# Mutating an antibody Fv against an ArsR-type protein

The target was a bacterial HTH arsR-type domain-containing protein.

Target sequence: MENYLSARFNALGDATRLAVVERLSGGSQTVSDLAKAHPMVLSAFTKHLGILERAGLITTEKVGRVRICHLNHAAMADLEGWLTDRQALWNRRLHRLERLIQSEKDDLP

Starting Fv, numbered sequentially along each chain: VH: QVQLVQSGAEVKKPGASVKVSCKGSGYNIASYPMHWVRQAPGQRLEWIGEIHAGEDYTKYNQKFKGRVTLTVDISASTAYMELSSLRSEDTAVYYCARLLFYYGPEHAPDIWGQGTLVTVSS VL: DVVMTQSPLSLPVTPGEPASISCRSSQSLLFSDGDSYLNWYLQKPGQSPQLLIYGASNRASGVPDRFSGSGSGTDFTLKISRVEAEDVGVYYCMQGLLSPLTFGQGTKVEIK

Modelled complex:
Amino acid sequence: MENYLSARFNALGDATRLAVVERLSGGSQTVSDLAKAHPMVLSAFTKHLGILERAGLITTEKVGRVRICHLNHAAMADLEGWLTDRQALWNRRLHRLERLIQSEKDDLP
Amino acid sequence: QVQLVQSGAEVKKPGASVKVSCKGSGYNIASYPMHWVRQAPGQRLEWIGEIHAGEDYTKYNQKFKGRVTLTVDISASTAYMELSSLRSEDTAVYYCARLLFYYGPEHAPDIWGQGTLVTVSS
Amino acid sequence: DVVMTQSPLSLPVTPGEPASISCRSSQSLLFSDGDSYLNWYLQKPGQSPQLLIYGASNRASGVPDRFSGSGSGTDFTLKISRVEAEDVGVYYCMQGLLSPLTFGQGTKVEIK
């Protein structure tokens, strides 16, 4: 589980790939339309798509002659869940420390 | 064996158009980007553009904006580069070149056509 | 456009001696996976360019191991450990990352 998570965060750790995911959040698009928005040659852009797809963040399908990219919303939800869980864990640790500090103060007259 | 065979040399007058063909064999021309590059006498190589027929994708060097058209006839396995409004500075050898790996570490054209000399003179 | 600058532009060599060509790009060619999109070509007289090195350091198929590439980001070097008579021609670096693809000025290698 954490190996997939690490690969997904690594895939998002690039400005081009993050922009692609943000764009696909607004709906699926063709490879061609996505590529036109970037100042790189097609082969370099599709390498970015390959990284996202191998990480499970997007899927592609061929519809007629064109390839369409879809955001994997379930994978995005998994990332969101992990972040939420880490916040909850950190908040519990802060609450325990706060109680410890308060109990040491209460032991003083 | 993958090969790219280009059409023969052309002599044109200024203002005319030229259409260079590049026939690919040994692979599916619709599955790989085709690049076009030219070299004027004594000059460095210059990228004209790329076309990927299967992705319905074309991109041009802005230097040639409005004068170049790249097409592919998939059934004939042939790519075409058309350059219009020819000038004397368009005299060059024109190459087609294919990228061997679409996904992968190689990002350089590795298979080149033999070149097509286009001479523009009055 | 990414400007590619080669040095030297002319390189007379004695057969059997090493040779070195540098190439610098005006922008980083580093891809997020650590690959640099710098390629080296040899163009022999009357021939199409021949790919020698891709990804800064990887020899293309059939290229002798006397050719090696190094560098990352913006500074790159092609080395020939022992120049042979068949190695004469013009060497070009090329960046394969950003549109338009751009080439260096060329380095003419010739036997002195």
């Amino acid at each position: 589980m954490e190996n997939y998570l690490s690969a997904r965060f690594n895939a998002l750790g690039d400005a081009t790939r993050l922009a692609v995911v943000e764009r696909l959040s607004g709906g699926s698009q063709t490879v061609s339309d996505l590529a036109k928005a970037h100042p790189m040659v097609l082969s370099a852009f599709t390498k970015h798509l390959g990284i996202l797809e191998r990480a499970g963040l997007i899927t592609t399908e061929k519809v007629g002659r064109v390839r369409i990219c879809h955001l994997n919303h379930a994978a995005m939800a998994d990332l969101e869940g992990w972040l939420t869980d880490r916040q909850a864990l950190w908040n519990r640790r802060l609450h325990r420390l706060e109680r410890l500090i308060q109990s040491e103060k209460d032991d003083l007259p | 064996q993958v090969q790219l065979v280009q059409s023969g040399a052309e002599v044109k007058k200024p203002g005319a158009s030229v259409k260079v063909s590049c026939k690919g064999s040994g692979y599916n021309i619709a599955s790989y980007p085709m690049h076009w590059v030219r070299q004027a006498p004594g000059q460095r190589l210059e990228w004209i553009g790329e076309i990927h027929a299967g992705e319905d994708y074309t991109k041009y060097n802005q230097k040639f904006k409005g004068r170049v058209t790249l097409t592919v006839d998939i059934s004939a396995s042939t790519a075409y580069m058309e350059l219009s409004s020819l000038r004397s500075e368009d005299t060059a050898v024109y190459y087609c070149a294919r990228l061997l790996f679409y996904y992968g570490p190689e990002h350089a054209p590795d298979i080149w056509g033999q070149g097509t000399l286009v001479t523009v003179s009055s | 456009d990414v400007v590619m600058t080669q040095s030297p532009l002319s390189l007379p060599v004695t057969p059997g001696e090493p040779a070195s060509i540098s190439c610098r790009s005006s922008q980083s060619l580093l891809f997020s996976d650590g690959d640099s999109y710098l390629n080296w070509y040899l163009q022999k007289p009357g021939q199409s360019p021949q790919l020698l090195i891709y990804g800064a350091s990887n020899r293309a198929s059939g290229v002798p191991d006397r050719f090696s590439g190094s560098g990352s980001g913006t500074d790159f070097t092609l080395k020939i450990s022992r120049v042979e008579a068949e190695d004469v021609g013009v060497y070009y670096c090329m960046q394969g990352l950003l549109s338009p693809l751009t080439f260096g000025q060329g380095t003419k290698v010739e036997i002195k």

All structures and binding effects described here came from computational prediction, and none was measured in a laboratory.

## Mutant 1

VH Pro105→Asp was paired with VL Ser99→Ala. The proline had no stable target contact, while the serine made a backbone-to-backbone hydrogen bond with target Pro39.

Predicted affinity increased, and this mutant became the working design. VL Ala99 kept the bond, which needed no hydroxyl, and VH Asp105 found no lasting partner. Elsewhere, VH Tyr103 gained packing against target Leu49 and Arg67, and VH Glu55 traded its salt bridge with that arginine for a bond to its backbone. The mutated residues' own contacts did not explain the gain.

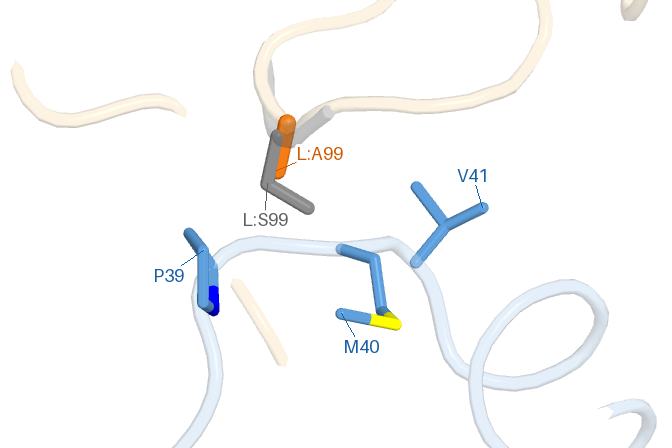
VL Ser99→Ala beside target Pro39, Met40 and Val41, with the old side chain gray, the new one orange and target residues blue. Each close-up shows one of several predicted models, with close polar atoms joined by dashes; some don't hold up in repeat predictions, and the text doesn't count them.

## Mutant 2

VH Asp56→Gln came with VL Tyr37→Asp, Ala99→Leu and Leu101→Tyr. In that order, the old residues grazed target Ser32, packed against target Ala44 and Lys47, bonded to the backbone of target Pro39, and touched target Val41.

Predicted affinity decreased sharply, and the mutations were dropped. No reliable binding arrangement emerged. Larger side chains may have crowded the target's Pro39–Val41 loop, or the loss of the VL Tyr37 ring may have mattered more.

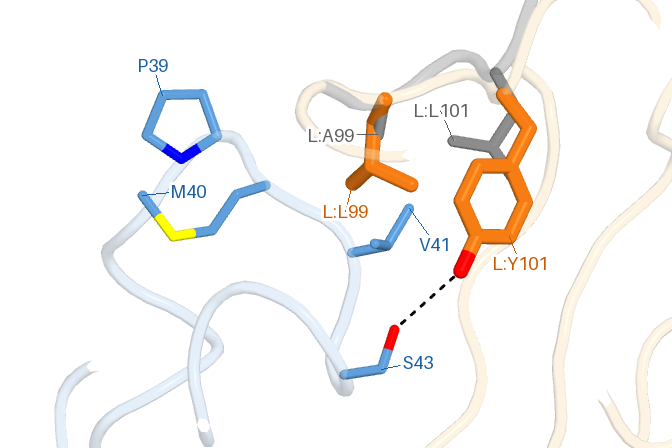
VL Ala99→Leu and Leu101→Tyr near target Pro39, Met40, Val41 and Ser43.

## Mutant 3

Both mutations lay in VL: Phe31→Asp in CDR-L1 and Leu101→Ile in CDR-L3. The phenylalanine had rested against target Lys47, His48 and Ile51, and the leucine against target Val41.

This was a better predicted binder, and both mutations were carried forward. VL Asp31 formed a salt bridge with target Lys47, while VL Ile101 preserved the valine contact. A negative charge probably suited the lysine better than an aromatic ring did, although the two mutations were not tested separately.

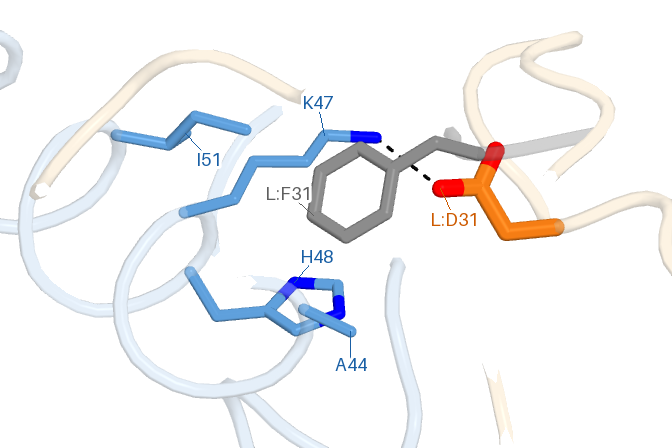
VL Phe31→Asp with target Ala44, Lys47, His48 and Ile51.

## Mutant 4

This mutant combined VH Tyr57→Trp and Leu99→Tyr with VL Ser32→Gly and Leu97→Asp. VH Tyr57 had covered target Ser32, Ala35, Lys36 and Leu42, and VH Leu99 touched target Ser43. VL Ser32 hydrogen-bonded to target Asp14, and VL Leu97 paired its backbone with that of target Val41.

The combination was expected to reduce affinity and was set aside. The new residues kept these contacts except for the glycine, which let go of target Asp14. That loss may have contributed, as may a rearrangement of CDR-H2 contacts around the bulkier tryptophan.

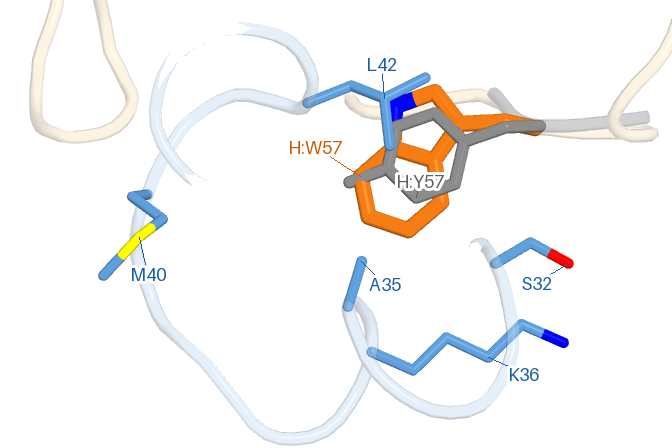
VH Tyr57→Trp among target Ser32, Ala35, Lys36 and Leu42.

## Mutant 5

VH Glu55→Leu, Phe101→Pro and Tyr102→Asp accompanied VL Asp33→Glu. VH Glu55 had contacted target Val31 and the backbone of target Arg67, VH Phe101 had no consistent partner, and VH Tyr102 lay against target Leu42 and Thr46. VL Asp33 formed salt bridges with target Arg17 and Lys47 but sat near the like-charged target Asp14.

Predicted affinity increased, making this the working design. VH Leu55 packed against target Val31 and Arg67, VH Pro101 brushed target Ser43, and VH Asp102 made no stable contact. VL Glu33 kept the bridge to target Arg17, packed against target Lys47 and Ile51, and escaped the like-charge pairing. Nonpolar packing and reduced repulsion were plausible contributors, but neither was isolated.

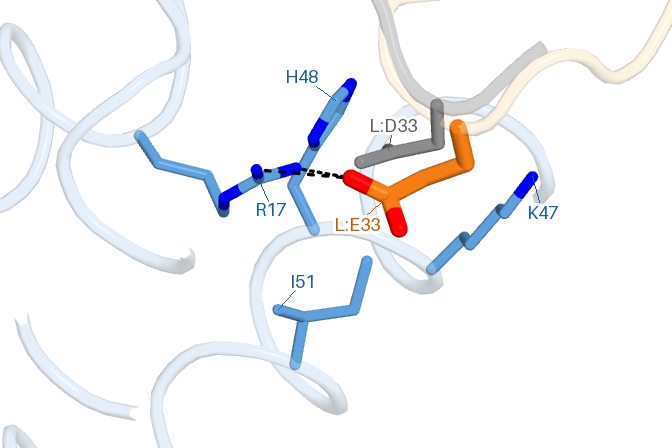
VL Asp33→Glu beside target Arg17, Lys47, His48 and Ile51.

## Mutant 6

The mutations were VH Tyr57→Leu and Lys59→Leu, plus VL Asp31→Trp and Glu33→Met. The tyrosine had covered the patch around target Ala35, and the lysine hydrogen-bonded to the backbone of target His38 and Met40. The VL acids paired with target Lys47 and Arg17, respectively.

The result was a far poorer predicted binder and was not kept. VL Trp31 packed broadly and hydrogen-bonded to target Ala44 and His48, and both leucines found nonpolar contacts, but VL Met33 had no steady partner. The new contacts apparently could not repay the lost salt bridges and backbone bonds.

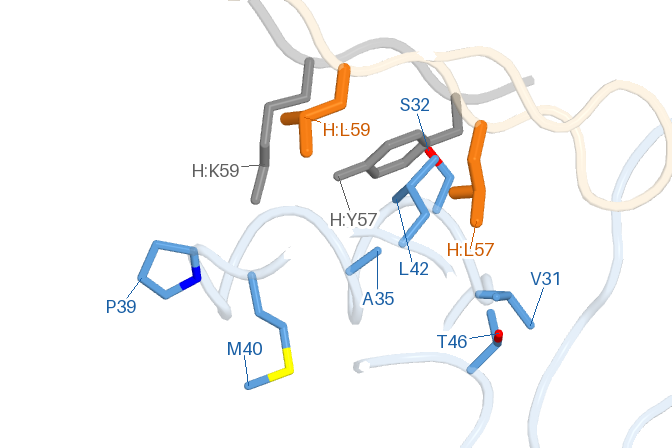
VH Tyr57→Leu and Lys59→Leu near target Val31, Ser32, Ala35, Met40 and Leu42.

## Mutant 7

VH Glu50→Leu, Asp56→Asn and Lys59→Val were joined by VL Glu33→Gln. VH Glu50 had hydrogen-bonded to the backbone of target Leu42, and VH Lys59 to that of target His38 and Met40. The VH Asp56 backbone bonded to target Ser32, and VL Glu33 paired with target Arg17.

A large decrease in predicted affinity followed, so the working design stood. The Fv could not be placed on the target with confidence. Leucine and valine side chains cannot form hydrogen bonds, suggesting that VH had lost its hold on the target's backbone.

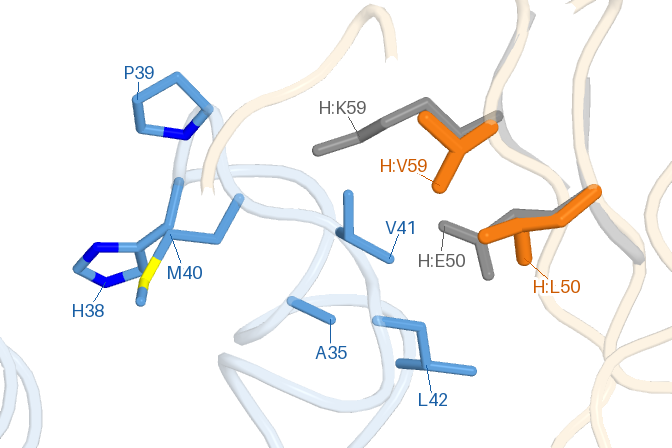
VH Lys59→Val and Glu50→Leu, overlaid on the earlier design's pose, beside target His38 through Leu42.

## Mutant 8

Two VH histidines changed, through His35→Trp and His52→Lys. The first had only skimmed target Val41, while the second leaned on target Leu42.

Predicted affinity decreased, and neither mutation was retained. VH Lys52 still touched the leucine, but VH Trp35 had no stable contact, and VH Tyr103 lost its packing on target Lys47. A positive charge beside the target's leucine, or the bulk of tryptophan, may have fitted poorly.

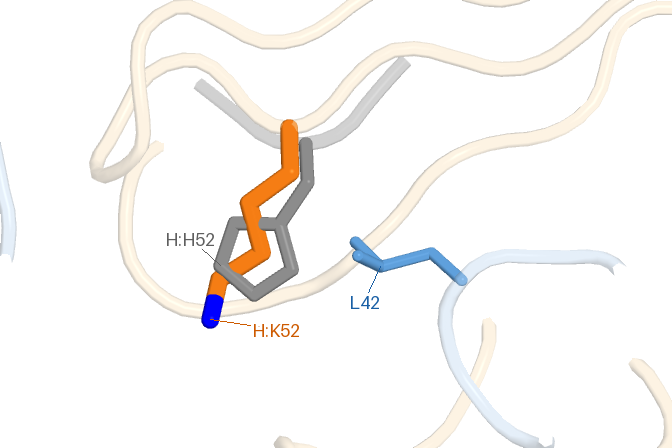
VH His52→Lys next to target Leu42.

## Mutant 9

VH His52→Arg and VL Asp31→Tyr replaced the histidine touching target Leu42 and the aspartate paired with target Lys47.

Together they were expected to reduce affinity greatly, and they were discarded. VH Arg52 kept the leucine contact. VL Tyr31 hydrogen-bonded to target Ala44 and His48 and packed against target Lys47, while VL Glu33 lost its packing. As in mutant 6, an aromatic ring seemed a poor substitute for the salt bridge, though a positive charge at VH position 52 was again a possible cause.

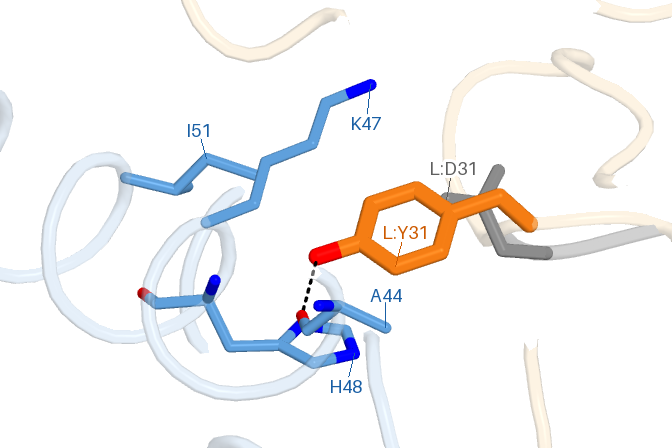
VL Asp31→Tyr with target Ala44, Lys47, His48 and Ile51.

## Mutant 10

VH Glu50→Met and Lys59→Val altered the side chains that bonded to the target's backbone, the former at Leu42 and the latter at His38 and Met40.

This mutant was a much poorer predicted binder and went no further. Its modelled position was too uncertain to assign contacts. The result echoed mutant 7 with fewer mutations, strengthening the inference that at least one of these polar side chains was important.

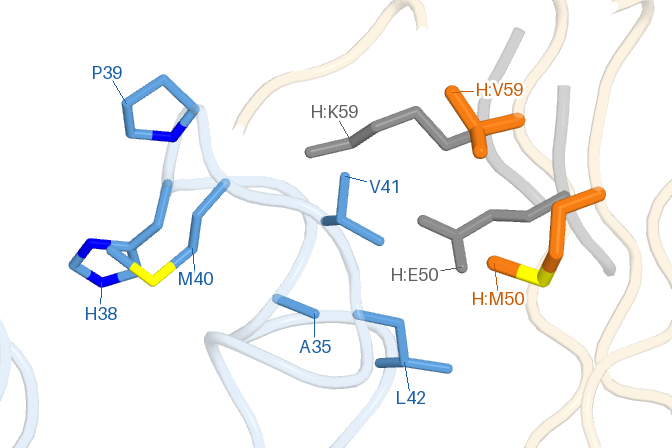
VH Lys59→Val and Glu50→Met near target Ala35 and His38 through Leu42.

## Mutant 11

VH His107→Pro was combined with the reversion VL Glu33→Asp. The histidine had no persistent contact, whereas the glutamate engaged target Arg17, Lys47 and Ile51.

Predicted affinity was essentially unchanged, and the working design remained. VH Pro107 likewise lacked a partner. VL Asp33 regained the salt bridge to target Lys47, but lost target Ile51 and again approached target Asp14. These effects may have cancelled, so the longer acid alone probably did not explain mutant 5.

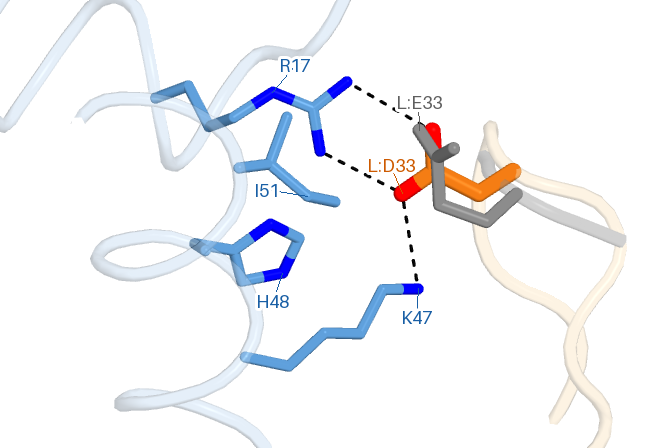
VL Glu33→Asp beside target Arg17, Lys47, His48 and Ile51.

## Mutant 12

Next came VH Lys59→Trp and VL Leu97→Phe. The lysine had bonded to target His38 and Met40, and the leucine's backbone to target Val41.

The pair left predicted affinity about level and was not adopted. VH Trp59 packed against target Lys36, while VL Phe97 kept the backbone bond and reached target Ala44. New packing may have offset the lysine's lost bonds. This tolerance pointed toward VH Glu50 as the more important loss in mutants 7 and 10.

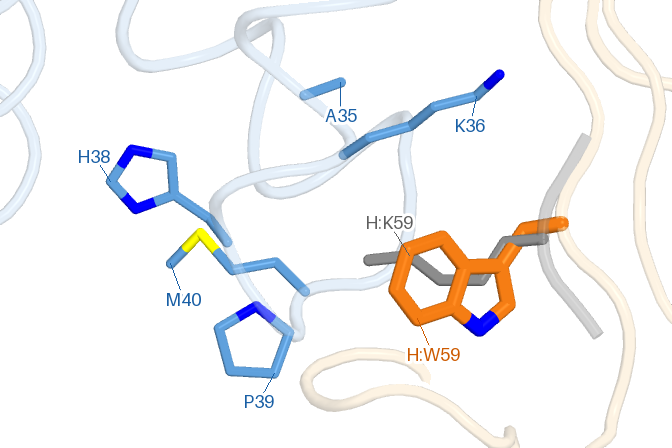
VH Lys59→Trp among target Ala35, Lys36, His38, Pro39 and Met40.

## Mutant 13

VH Glu50→Arg and Gly54→Glu were tested with VL Tyr37→Asp and Leu97→Met. The glutamate had bonded to target Leu42, and the glycine lightly touched target Arg65. The tyrosine packed against target Ala44 and hydrogen-bonded to target Lys47, while the leucine's backbone held target Val41.

Predicted affinity decreased steeply, and the set was rejected. No dependable model of the complex resulted. Arginine cannot stand in for glutamate as an acceptor for a backbone NH, which offered one explanation. Losing VL Tyr37, as in mutant 2, offered another.

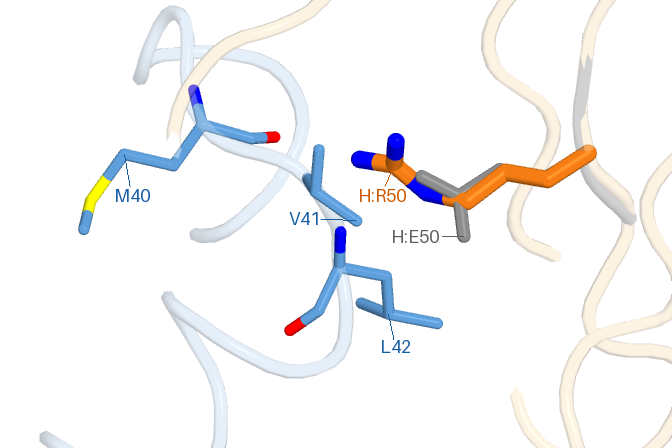
VH Glu50→Arg, superimposed on the earlier design's pose, with target Met40, Val41 and Leu42.

## Mutant 14

VH Pro33→Ala and Ala108→Gly came with two reversions, VH Leu55→Glu and VL Glu33→Asp. The proline had touched target Leu42, and the alanine had no regular partner. The leucine contacted target Val31 and Arg67, and the glutamate target Arg17, Lys47 and Ile51.

This was a comparable predicted binder, so the working design stayed. VH Ala33 and Gly108 made no stable contact, VH Glu55 kept the packing and added a salt bridge to target Arg67, and VL Asp33 behaved as in mutant 11. Tolerance of both reversions hinted that the CDR-H3 mutations had contributed to mutant 5.

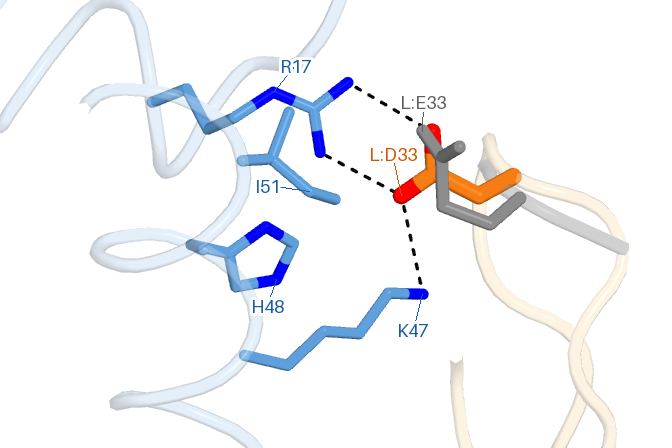
VL Glu33→Asp near target Arg17, Lys47, His48 and Ile51.

## Mutant 15

VH Glu50→Asn was paired with VL Tyr37→Met. The glutamate had packed against target Leu42 and bonded to its backbone, while the tyrosine engaged target Ala44 and Lys47.

The mutations were expected to reduce affinity severely and were left behind. VH Asn50 scarcely reached the leucine, and VL Met37 had no lasting contact. Asparagine, though polar, was probably too short to keep the backbone bond, but its effect could not be separated from the tyrosine's removal.

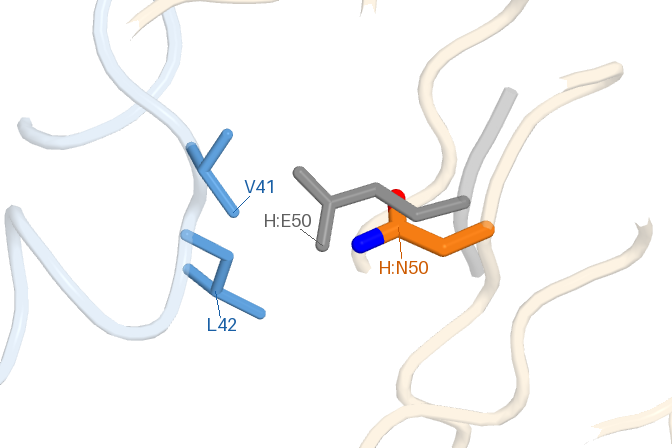
VH Glu50→Asn beside target Val41 and Leu42.

## Mutant 16

VH Pro33→Ala and Tyr103→Phe changed residues resting against target Leu42 and Lys47, respectively.

Predicted affinity held roughly steady, and neither was carried forward. The alanine only grazed the leucine, while the phenylalanine preserved the lysine contact. Both the proline's packing and the tyrosine's hydroxyl therefore appeared dispensable.

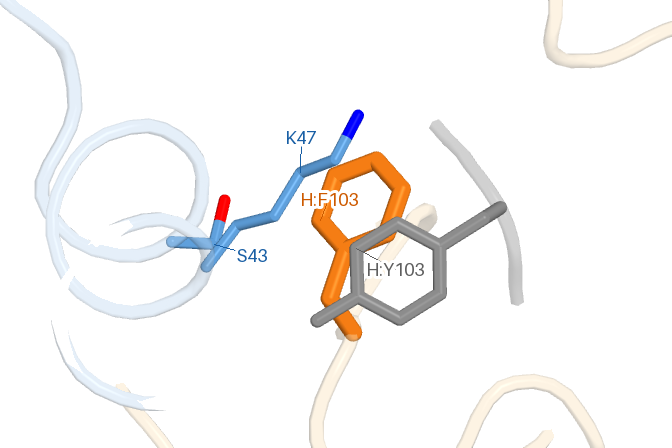
VH Tyr103→Phe near target Ser43 and Lys47, with the old binder overlaid on the new pose.

## Mutant 17

VH Tyr57→Asn and Tyr103→Ala replaced two aromatic rings. The first had spanned target Ser32, Ala35, Lys36 and Leu42, and the second lay against target Lys47.

The mutant was a poorer predicted binder and was not kept. VH Asn57 hydrogen-bonded to target Ser32 but lost target Ala35 and Lys36, and VH Ala103 had no stable contact. Reduced packing at either or both sites was the likely cost.

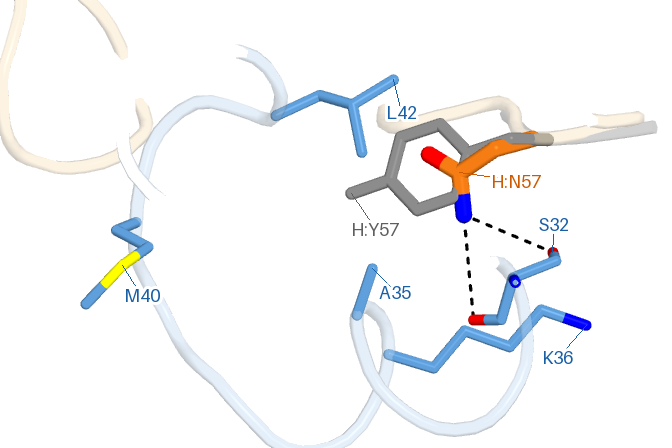
VH Tyr57→Asn among target Ser32, Ala35, Lys36 and Leu42.

## The final design

Mutant 5 was the best overall and a far better predicted binder than the start. It carried VH Glu55→Leu, Phe101→Pro, Tyr102→Asp and Pro105→Asp, with VL Phe31→Asp, Asp33→Glu, Ser99→Ala and Leu101→Ile.

Final Fv: VH: QVQLVQSGAEVKKPGASVKVSCKGSGYNIASYPMHWVRQAPGQRLEWIGEIHAGLDYTKYNQKFKGRVTLTVDISASTAYMELSSLRSEDTAVYYCARLLPDYGDEHAPDIWGQGTLVTVSS VL: DVVMTQSPLSLPVTPGEPASISCRSSQSLLDSEGDSYLNWYLQKPGQSPQLLIYGASNRASGVPDRFSGSGSGTDFTLKISRVEAEDVGVYYCMQGLLAPITFGQGTKVEIK

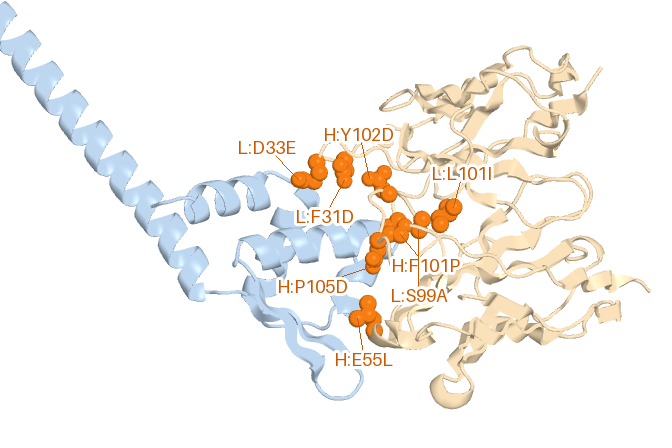
The final complex, with the target pale blue, the binder pale orange and side chains that differ from the start as orange spheres.

## What the predictions favored

Opposite target Arg17 and Lys47, the predictions favored an acidic CDR-L1: VL Asp31, either acid at VL position 33, and the unvaried VL Asp35, with VL Ser32 and Tyr37 adding hydrogen bonds.

Along target His38 through Leu42, they favored hydrogen bonds to the backbone. VH Glu50 appeared central, since every mutant lacking it fared far worse, although it was never changed alone. VH Lys59 was replaceable by tryptophan in one combination. VL positions 97 and 99 bonded through their own backbones and allowed some side-chain variety, while aliphatic VL Ile101 covered target Val41.

For the surrounding packing, the preferred designs had VH His52 and Tyr57, leucine or glutamate at VH position 55, and an aromatic ring at VH position 103. The changes to avoid, all judged in combinations, were replacing VH Glu50 or VL Tyr37, putting an aromatic ring at VL position 31, placing lysine or arginine at VH position 52, and shrinking VH Tyr57.